Student: The target is the bacterial nucleoid-associated protein KKB10_03120.

Target sequence: MSMFNKLKEVKDMRDQAKQLQNQLSQESVMTSSEGGKINLVMDGNQTVVSLDINPELLTPDKKEELEKGLRNVFNEAVKKIQRVIAQKMQAGNFKMPNLG

Starting antibody Fv, with VH and VL each numbered sequentially: VH: EVQLQESGPSLVKPSQTLSLTCSVTGDSITSGILSWIRKFPGNKLEYMGYIFKNGVTRYHPSLKSRISITRDTSKNQHYLQLSSVTTEDTATYYCANNNLKYWGEGTLVTVSA VL: DIVLTQSPATLSVTPGDSVSLSCRASQSVYKALHWYQQKSHESPRLLIKYVSTLESGIPSRFSGSGSGTDFTLSINSVETEDFGMYFCQQDEPQPYTFGGGTKLEIK

Backbone model:
């Protein structure tokens, strides 16, 4: 009995985490840098689901510009998705896992 | 310098599918996001959705069941399909690139019996 | 959806006047607020991105300010070429939305 109850509790927590992950994957933000030459889409789990780089930035003399632009799109996307998720939590639009 | 041009029929009957093509030319056509926007009578703008180069799409929730945005990167063309149209879909349709910096000329589509 | 409320709906001015156009968001869009101009029979033209950054080729008489929920487009000394529609647009969060527009017209 005790071992079966513990296994059920672990399974229930895993199922709730998966449900939250699925909810977060439905949210997304888009960011750009370098005048639109670098574009990124990030979902609510902070997974980069799309990244596009203009080929003109793929030369050795553009290395610093590319690196700066990539840092910018990633960092801005994280800030954006955190704001969007925070707003949706405040509005009660997510099913949060139980502590049980 | 990016140029975009919408094309397709200007008159569509209710319940049919509206189909438009966006042709893109210029140095930055291989990057960015292709968006579709429409302007209703009365100057109301609606962001319909977008498509990334890799095929990821996002659609306005009110259109999600009726809209399809696709892309042929070898032809630098993007397509909008909007099914089951009504007279409320009468609008000027624009495609846009590069975070809405470059816009097409727009094409008026009238939905009328 | 985030509603962007633009005011006034119509603004009648004489060339040379200075004007301010308001855009209010129903919830914070941080600094993800952009301004467009659309003249009759033309496509929208990006004027200002991220509240206050002037797009290349836009005259310096245009400026933007604000943050969060309240934003302003200012035109210092309106010229005859400035008459038309002005829209604000937000891209945080989805769905992206536009304001209802302000018509700037000659008095």
């Amino acid at each position: 009995m005790s071992m079966f109850n513990k296994l059920k509790e672990v399974k229930d927590m895993r199922d709730q985490a998966k449900q939250l992950q699925n909810q977060l994957s439905q949210e997304s933000v888009m960011t750009s840098s370098e005048g639109g030459k670098i574009n990124l889409v990030m979902d609510g789990n902070q997974t980069v689901v799309s990244l596009d780089i203009n080929p003109e930035l793929l030369t050795p003399d553009k290395k610093e510009e590319l690196e700066k632009g990539l840092r910018n799109v990633f960092n801005e996307a994280v800030k954006k998705i955190q704001r969007v998720i925070a707003q949706k939590m405040q509005a009660g639009n997510f099913k949060m896992p139980n502590l049980g | 310098e990016v140029q975009l041009q919408e094309s397709g029929p200007s008159l569509v009957k209710p319940s049919q599918t509206l189909s438009l093509t966006c042709s893109v030319t210029g140095d930055s056509i291989t990057s960015g996001i292709l968006s579709w926007i429409r302007k209703f009578p009365g100057n109301k703008l609606e962001y319909m959705g977008y498509i990334f180069k890799n095929g990821v799409t996002r659609y306005h929730p009110s259109l999600k069941s009726r809209i399809s945005i696709t892309r042929d990167t070898s032809k630098n063309q993007h397509y909008l399909q909007l099914s089951s149209v009504t007279t409320e879909d009468t609008a000027t349709y624009y495609c846009a690139n590069n975070n809405l910096k470059y816009w097409g000329e727009g094409t008026l589509v009238t939905v009328s019996a | 959806d985030i509603v962007l409320t633009q005011s006034p709906a119509t603004l009648s001015v004489t060339p040379g006047d200075s004007v301010s156009l308001s855009c209010r968001a129903s919830q914070s869009v941080y600094k993800a607020l952009h301004w467009y101009q659309q003249k009759s029979h033309e496509s929208p033209r990006l004027l200002i991105k991220y509240v206050s950054t002037l797009e290349s080729g836009i005259p310096s008489r245009f400026s933007g300010s604000g943050s969060g929920t309240d934003f302003t487009l200012s035109i210092n000394s309106v010229e005859t070429e400035d008459f038309g529609m002005y829209f604000c647009q937000q891209d945080e969060p989805q769905p992206y939305t536009f304001g209802g527009g302000t018509k700037l017209e000659i008095k």

All structures and binding effects here are computed predictions, not experimental measurements.

The first candidate combines VH G32F and VH Y50L. G32 only grazes target D52, while Y50 rests against target M30. Is predicted binding better, worse or the same?

Tutor: Far worse, so the starting design remains the reference. No reliable bound arrangement emerges. Added bulk at 32 or the missing ring at 50 could be responsible, but this pair cannot separate them.

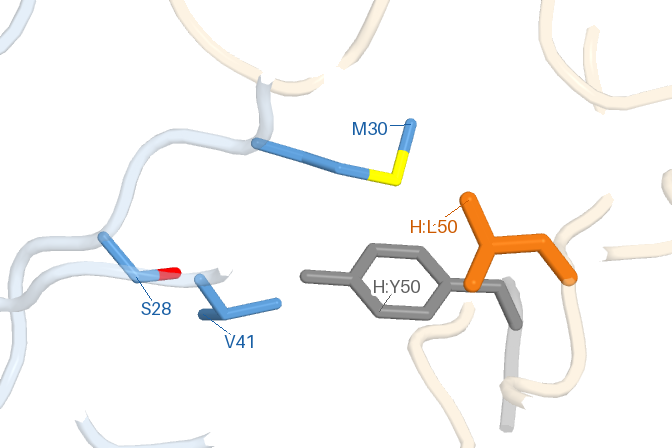
VH Y50L near target S28, M30 and V41, with the old side chain gray, the new one orange and target residues blue. Dashes in these pictures mark polar contacts in a single prediction; only those that persist from model to model count as bonds in the text.

Student: Both VH Y50 and VL Y96 lie against target M30. Do VH Y50F and VL Y96F together weaken or strengthen the modelled grip?

Tutor: Neither, it is essentially unchanged, and the reference stays. VL F96 still meets M30, while VH F50 settles against target V41. Both rings survive, which suggests their hydroxyls are dispensable.

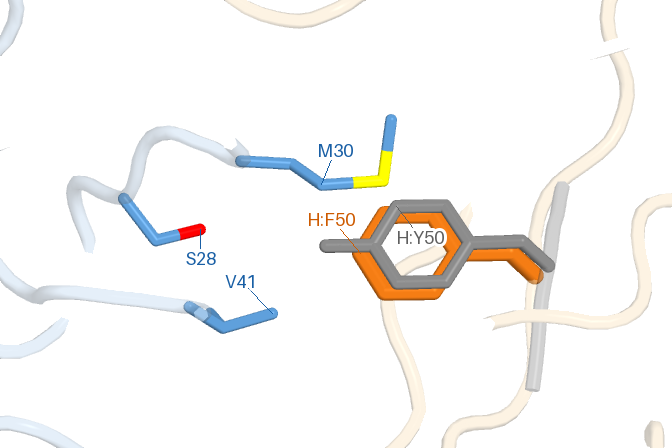
VH Y50F beside target S28, M30 and V41.

Student: VH N98 skims target G35 and G36. Would swapping the reference for VH N98G improve predicted binding?

Tutor: No, it is a lateral change and is not kept. The glycine brushes target M30, VH Y50 picks up target V41, and VH N99 loses its hydrogen bond to target S32. The asparagine side chain apparently contributes little in this design.

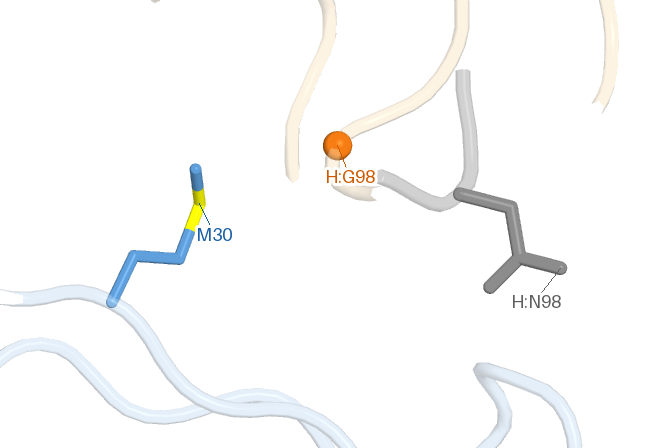
VH N98G near target M30, with the old binder laid onto the new pose.

Student: Following VH Y50Q, which replaces the ring lying on target M30, how does the binder compare?

Tutor: It is predicted to bind worse than the reference. Glutamine hardly reaches target S28. Although VH N99 now meets M30, VH F52 loses target N39 and D52, and VH N54 loses its hydrogen bond to target S50. A flexible polar side chain probably supports its neighbours less well than a ring.

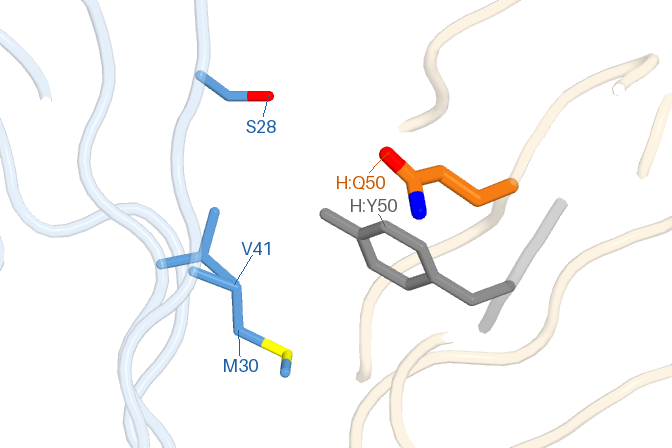
VH Y50Q with target S28, M30 and V41.

Student: VL Y30 leans on target R83. Does VL Y30K give the target a stronger partner?

Tutor: No, a far weaker one in the predictions, with no dependable binding geometry. An aromatic face can lie favorably against arginine. Lysine gives up that face, and its positive charge may add repulsion.

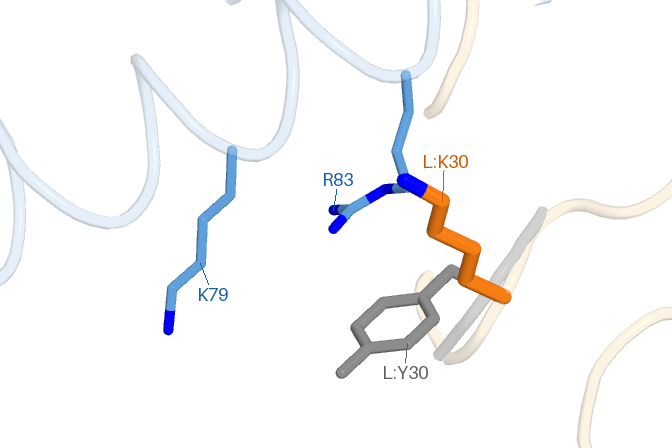
VL Y30K near target K79 and R83, with the variant laid onto the earlier design's pose.

Student: VH V56 makes only glancing contact with target V49 and S50. Compare VH V56Y with the reference: which is expected to bind more tightly?

Tutor: The V56Y candidate, which becomes the reference. Tyrosine packs against target V41 and V49, plausibly covering a hydrophobic strand surface that valine is too short to reach. Hydrogen bonds shift too: VH R58 gains one to the target Q26 backbone and VH N98 to target N39, while VH N54 loses one to the V49 backbone and VH N99 to target S32.

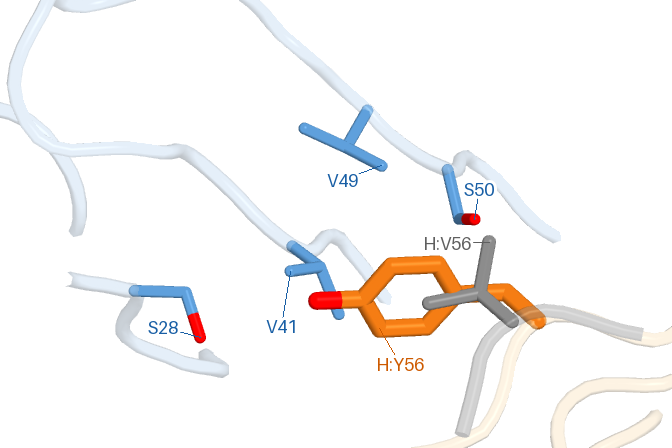
VH V56Y among target S28, V41, V49 and S50.

Student: The backbone of VH G32 now hydrogen-bonds to target D52. Is VH G32Y predicted to be better, worse or the same?

Tutor: Worse. The tyrosine finds no lasting contact. VH S31 also parts from target N54, VH F52 from target L40, and VH R58 loses its hydrogen bond to target S28. Glycine may allow a loop shape that bulky residues disturb, consistent with the earlier pair containing G32F.

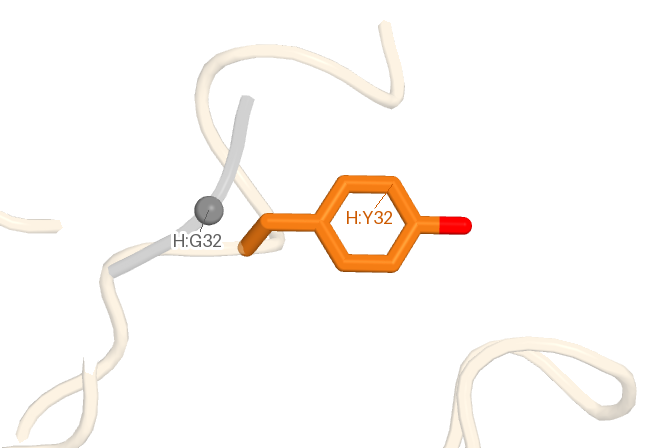
VH G32Y, with the old binder laid onto the new pose and no target residue close enough to draw.

Student: Does VL Y30E, replacing the tyrosine against target R83, weaken or strengthen the computed grip?

Tutor: It weakens it greatly, leaving no credible docked arrangement. Glutamate could in principle pair with arginine, yet both charges fare badly here. The likely requirement is therefore the tyrosine's broad ring.

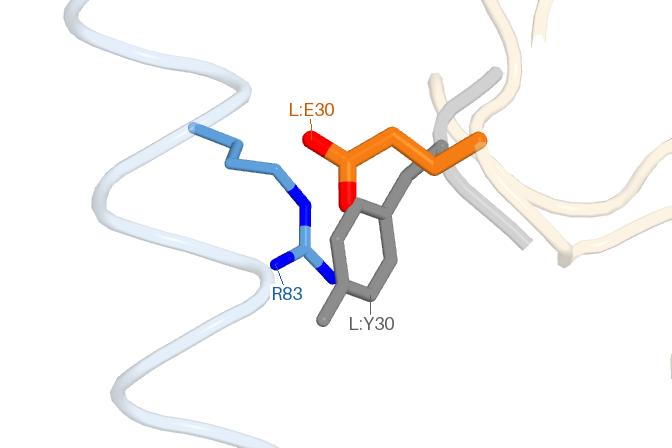
VL Y30E next to target R83.

Student: VH Y56 covers target V41 and V49. Would VH Y56S be an improvement?

Tutor: No, a predicted setback. Serine holds no consistent contact. VH N99 regains its hydrogen bond to target S32, but VH S31 loses target N54 and VH F52 loses target L40. Like valine, serine seems too small to span the patch.

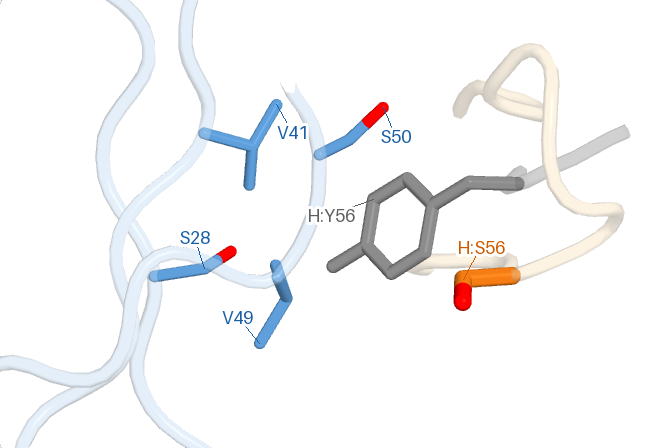
VH Y56S with target S28, V41, V49 and S50.

Student: In the current reference, VH Y50 only brushes target S28 and V41. How does the binder compare following VH Y50L alone?

Tutor: It is modelled to bind worse. Leucine makes no stable contact, VH F52 leaves target L40, and two backbone hydrogen bonds disappear: VH G32 to target D52 and VL S28 to target Q87. Given the glutamine and phenylalanine results, I infer that a ring here braces the site even when it touches little.

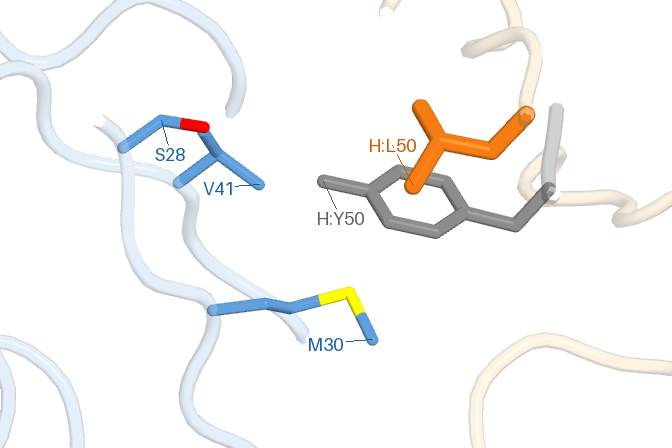
VH Y50L near target S28, M30 and V41.

Student: Does VH Y56N, exchanging the ring on target V41 and V49 for an amide, give the target a stronger partner?

Tutor: No, the prediction is a weaker one. Yet asparagine hydrogen-bonds to target S50 and the V49 backbone, and salt bridges form from VH K53 to target D52 and VL D91 to target K80. VH F52 again loses target L40. Polar contacts must compete with water, and these apparently cannot replace the aromatic packing.

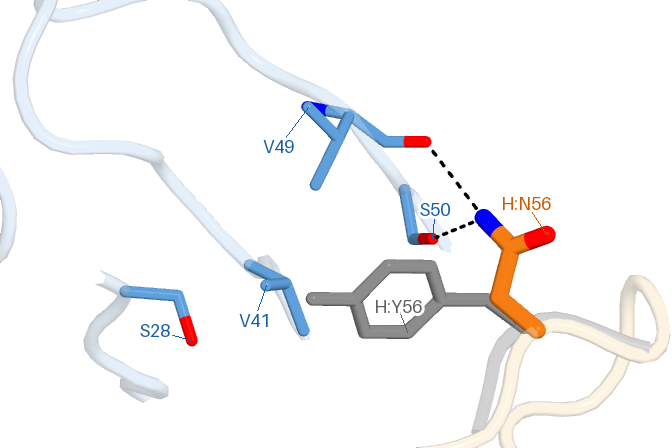
VH Y56N among target S28, V41, V49 and S50.

Student: VH K53 scarcely touches target D52. Which is computed to bind more tightly, VH K53R or the reference?

Tutor: The K53R candidate, now the reference. Arginine lies against target P55. Next door, VH N54 packs on target D52, bonds to it through its own backbone, and hydrogen-bonds to the target L51 backbone. The hydrogen bonds from VH G32, R58 and N98 to target D52, Q26 and N39, respectively, are lost. The charge is unchanged, so arginine's reach and flat end probably help seat the loop.

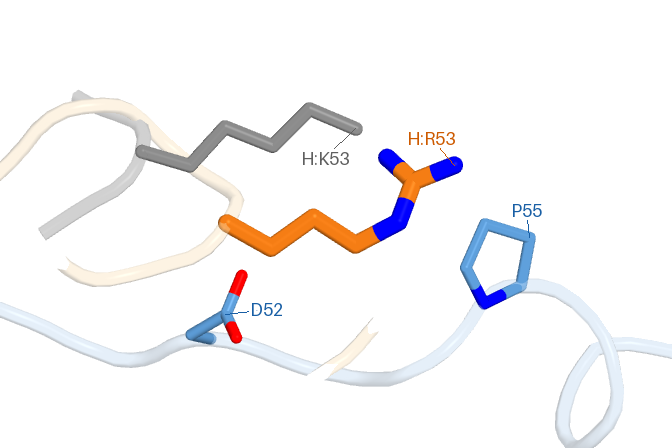
VH K53R beside target D52 and P55.

Student: VH S31 touches and hydrogen-bonds to target N54. Is VH S31A better, worse or the same?

Tutor: The same in predicted binding, so serine stays. Alanine only skims target G36, K37 and N54, suggesting that the lost hydrogen bond is worth little.

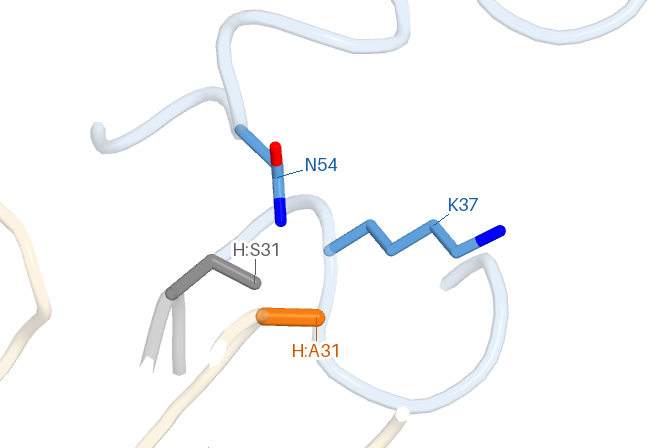
VH S31A near target K37 and N54.

Student: VH I33 sits against target M30 and N39, and VH R58 hydrogen-bonds to target S28. Do VH I33V and VH R58K together weaken or strengthen the grip?

Tutor: They are predicted to strengthen it, and both enter the reference. Valine keeps M30 and N39, lysine barely reaches S28, and VL Q94 also loses a hydrogen bond to that serine. The contacts do not explain the gain, and neither substitution can be credited separately.

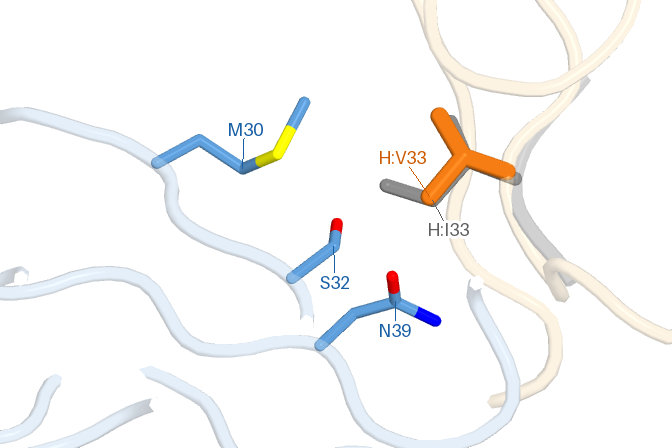
VH I33V with target M30, S32 and N39.

Student: VL Q94 still hydrogen-bonds to the backbone of target S28. Would moving to VL Q94G improve matters?

Tutor: No, it is a modelled setback. Glycine has no persistent contact. VL S28 gains a backbone hydrogen bond to target Q87, but VH N54 loses its packing and backbone bond with target D52. Glutamine may act as an anchor that helps orient both chains.

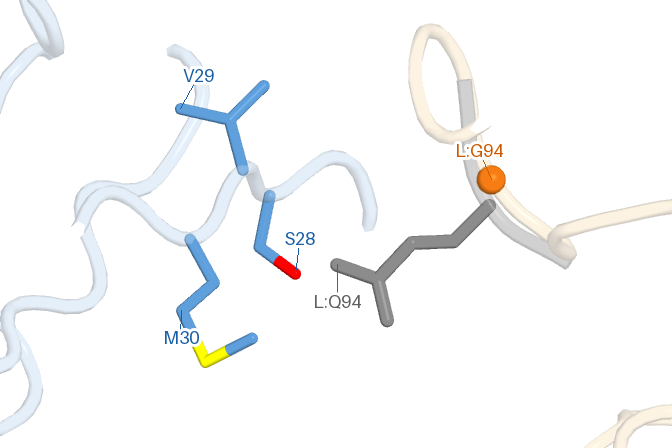
VL Q94G near target S28, V29 and M30.

Student: Which design is best overall?

Tutor: The one carrying VH I33V, K53R, V56Y and R58K, with VL unchanged. It is predicted to bind far better than the start, with a confidently modelled interface.

Its sequence: VH: EVQLQESGPSLVKPSQTLSLTCSVTGDSITSGVLSWIRKFPGNKLEYMGYIFRNGYTKYHPSLKSRISITRDTSKNQHYLQLSSVTTEDTATYYCANNNLKYWGEGTLVTVSA VL: DIVLTQSPATLSVTPGDSVSLSCRASQSVYKALHWYQQKSHESPRLLIKYVSTLESGIPSRFSGSGSGTDFTLSINSVETEDFGMYFCQQDEPQPYTFGGGTKLEIK

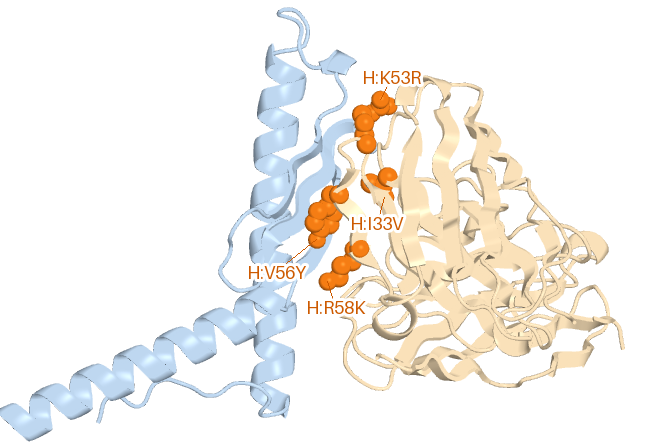
The whole final complex, with the target pale blue, the binder pale orange and side chains that differ from the start as orange spheres.

Student: What does this target want from a binder?

Tutor: The predictions favor aromatic cover for its strands. VH F52, never varied, spans target M30, N39, L40, V41, S50 and D52. Beside it, they favor tyrosine at VH 56 over target V41, V49 and S50, and a ring at VH 50 near target M30. Arginine at VH 53 reaches target D52 and P55, while VH N54 hydrogen-bonds along target S50 to D52. Valine at VH 33 and lysine at VH 58 are supported only as a pair.

On the target's helix, they favor tyrosine at VL 30 against R83. The unvaried VL D91, E92 and P93 add a backbone hydrogen bond to target K80, a salt bridge to R83 and packing on V84. VL Q94 holds the target S28 backbone.

They argue against a charge at VL 30, bulk at VH 32, glycine at VL 94, leucine or glutamine at VH 50, and small residues at VH 56, even ones that add hydrogen bonds.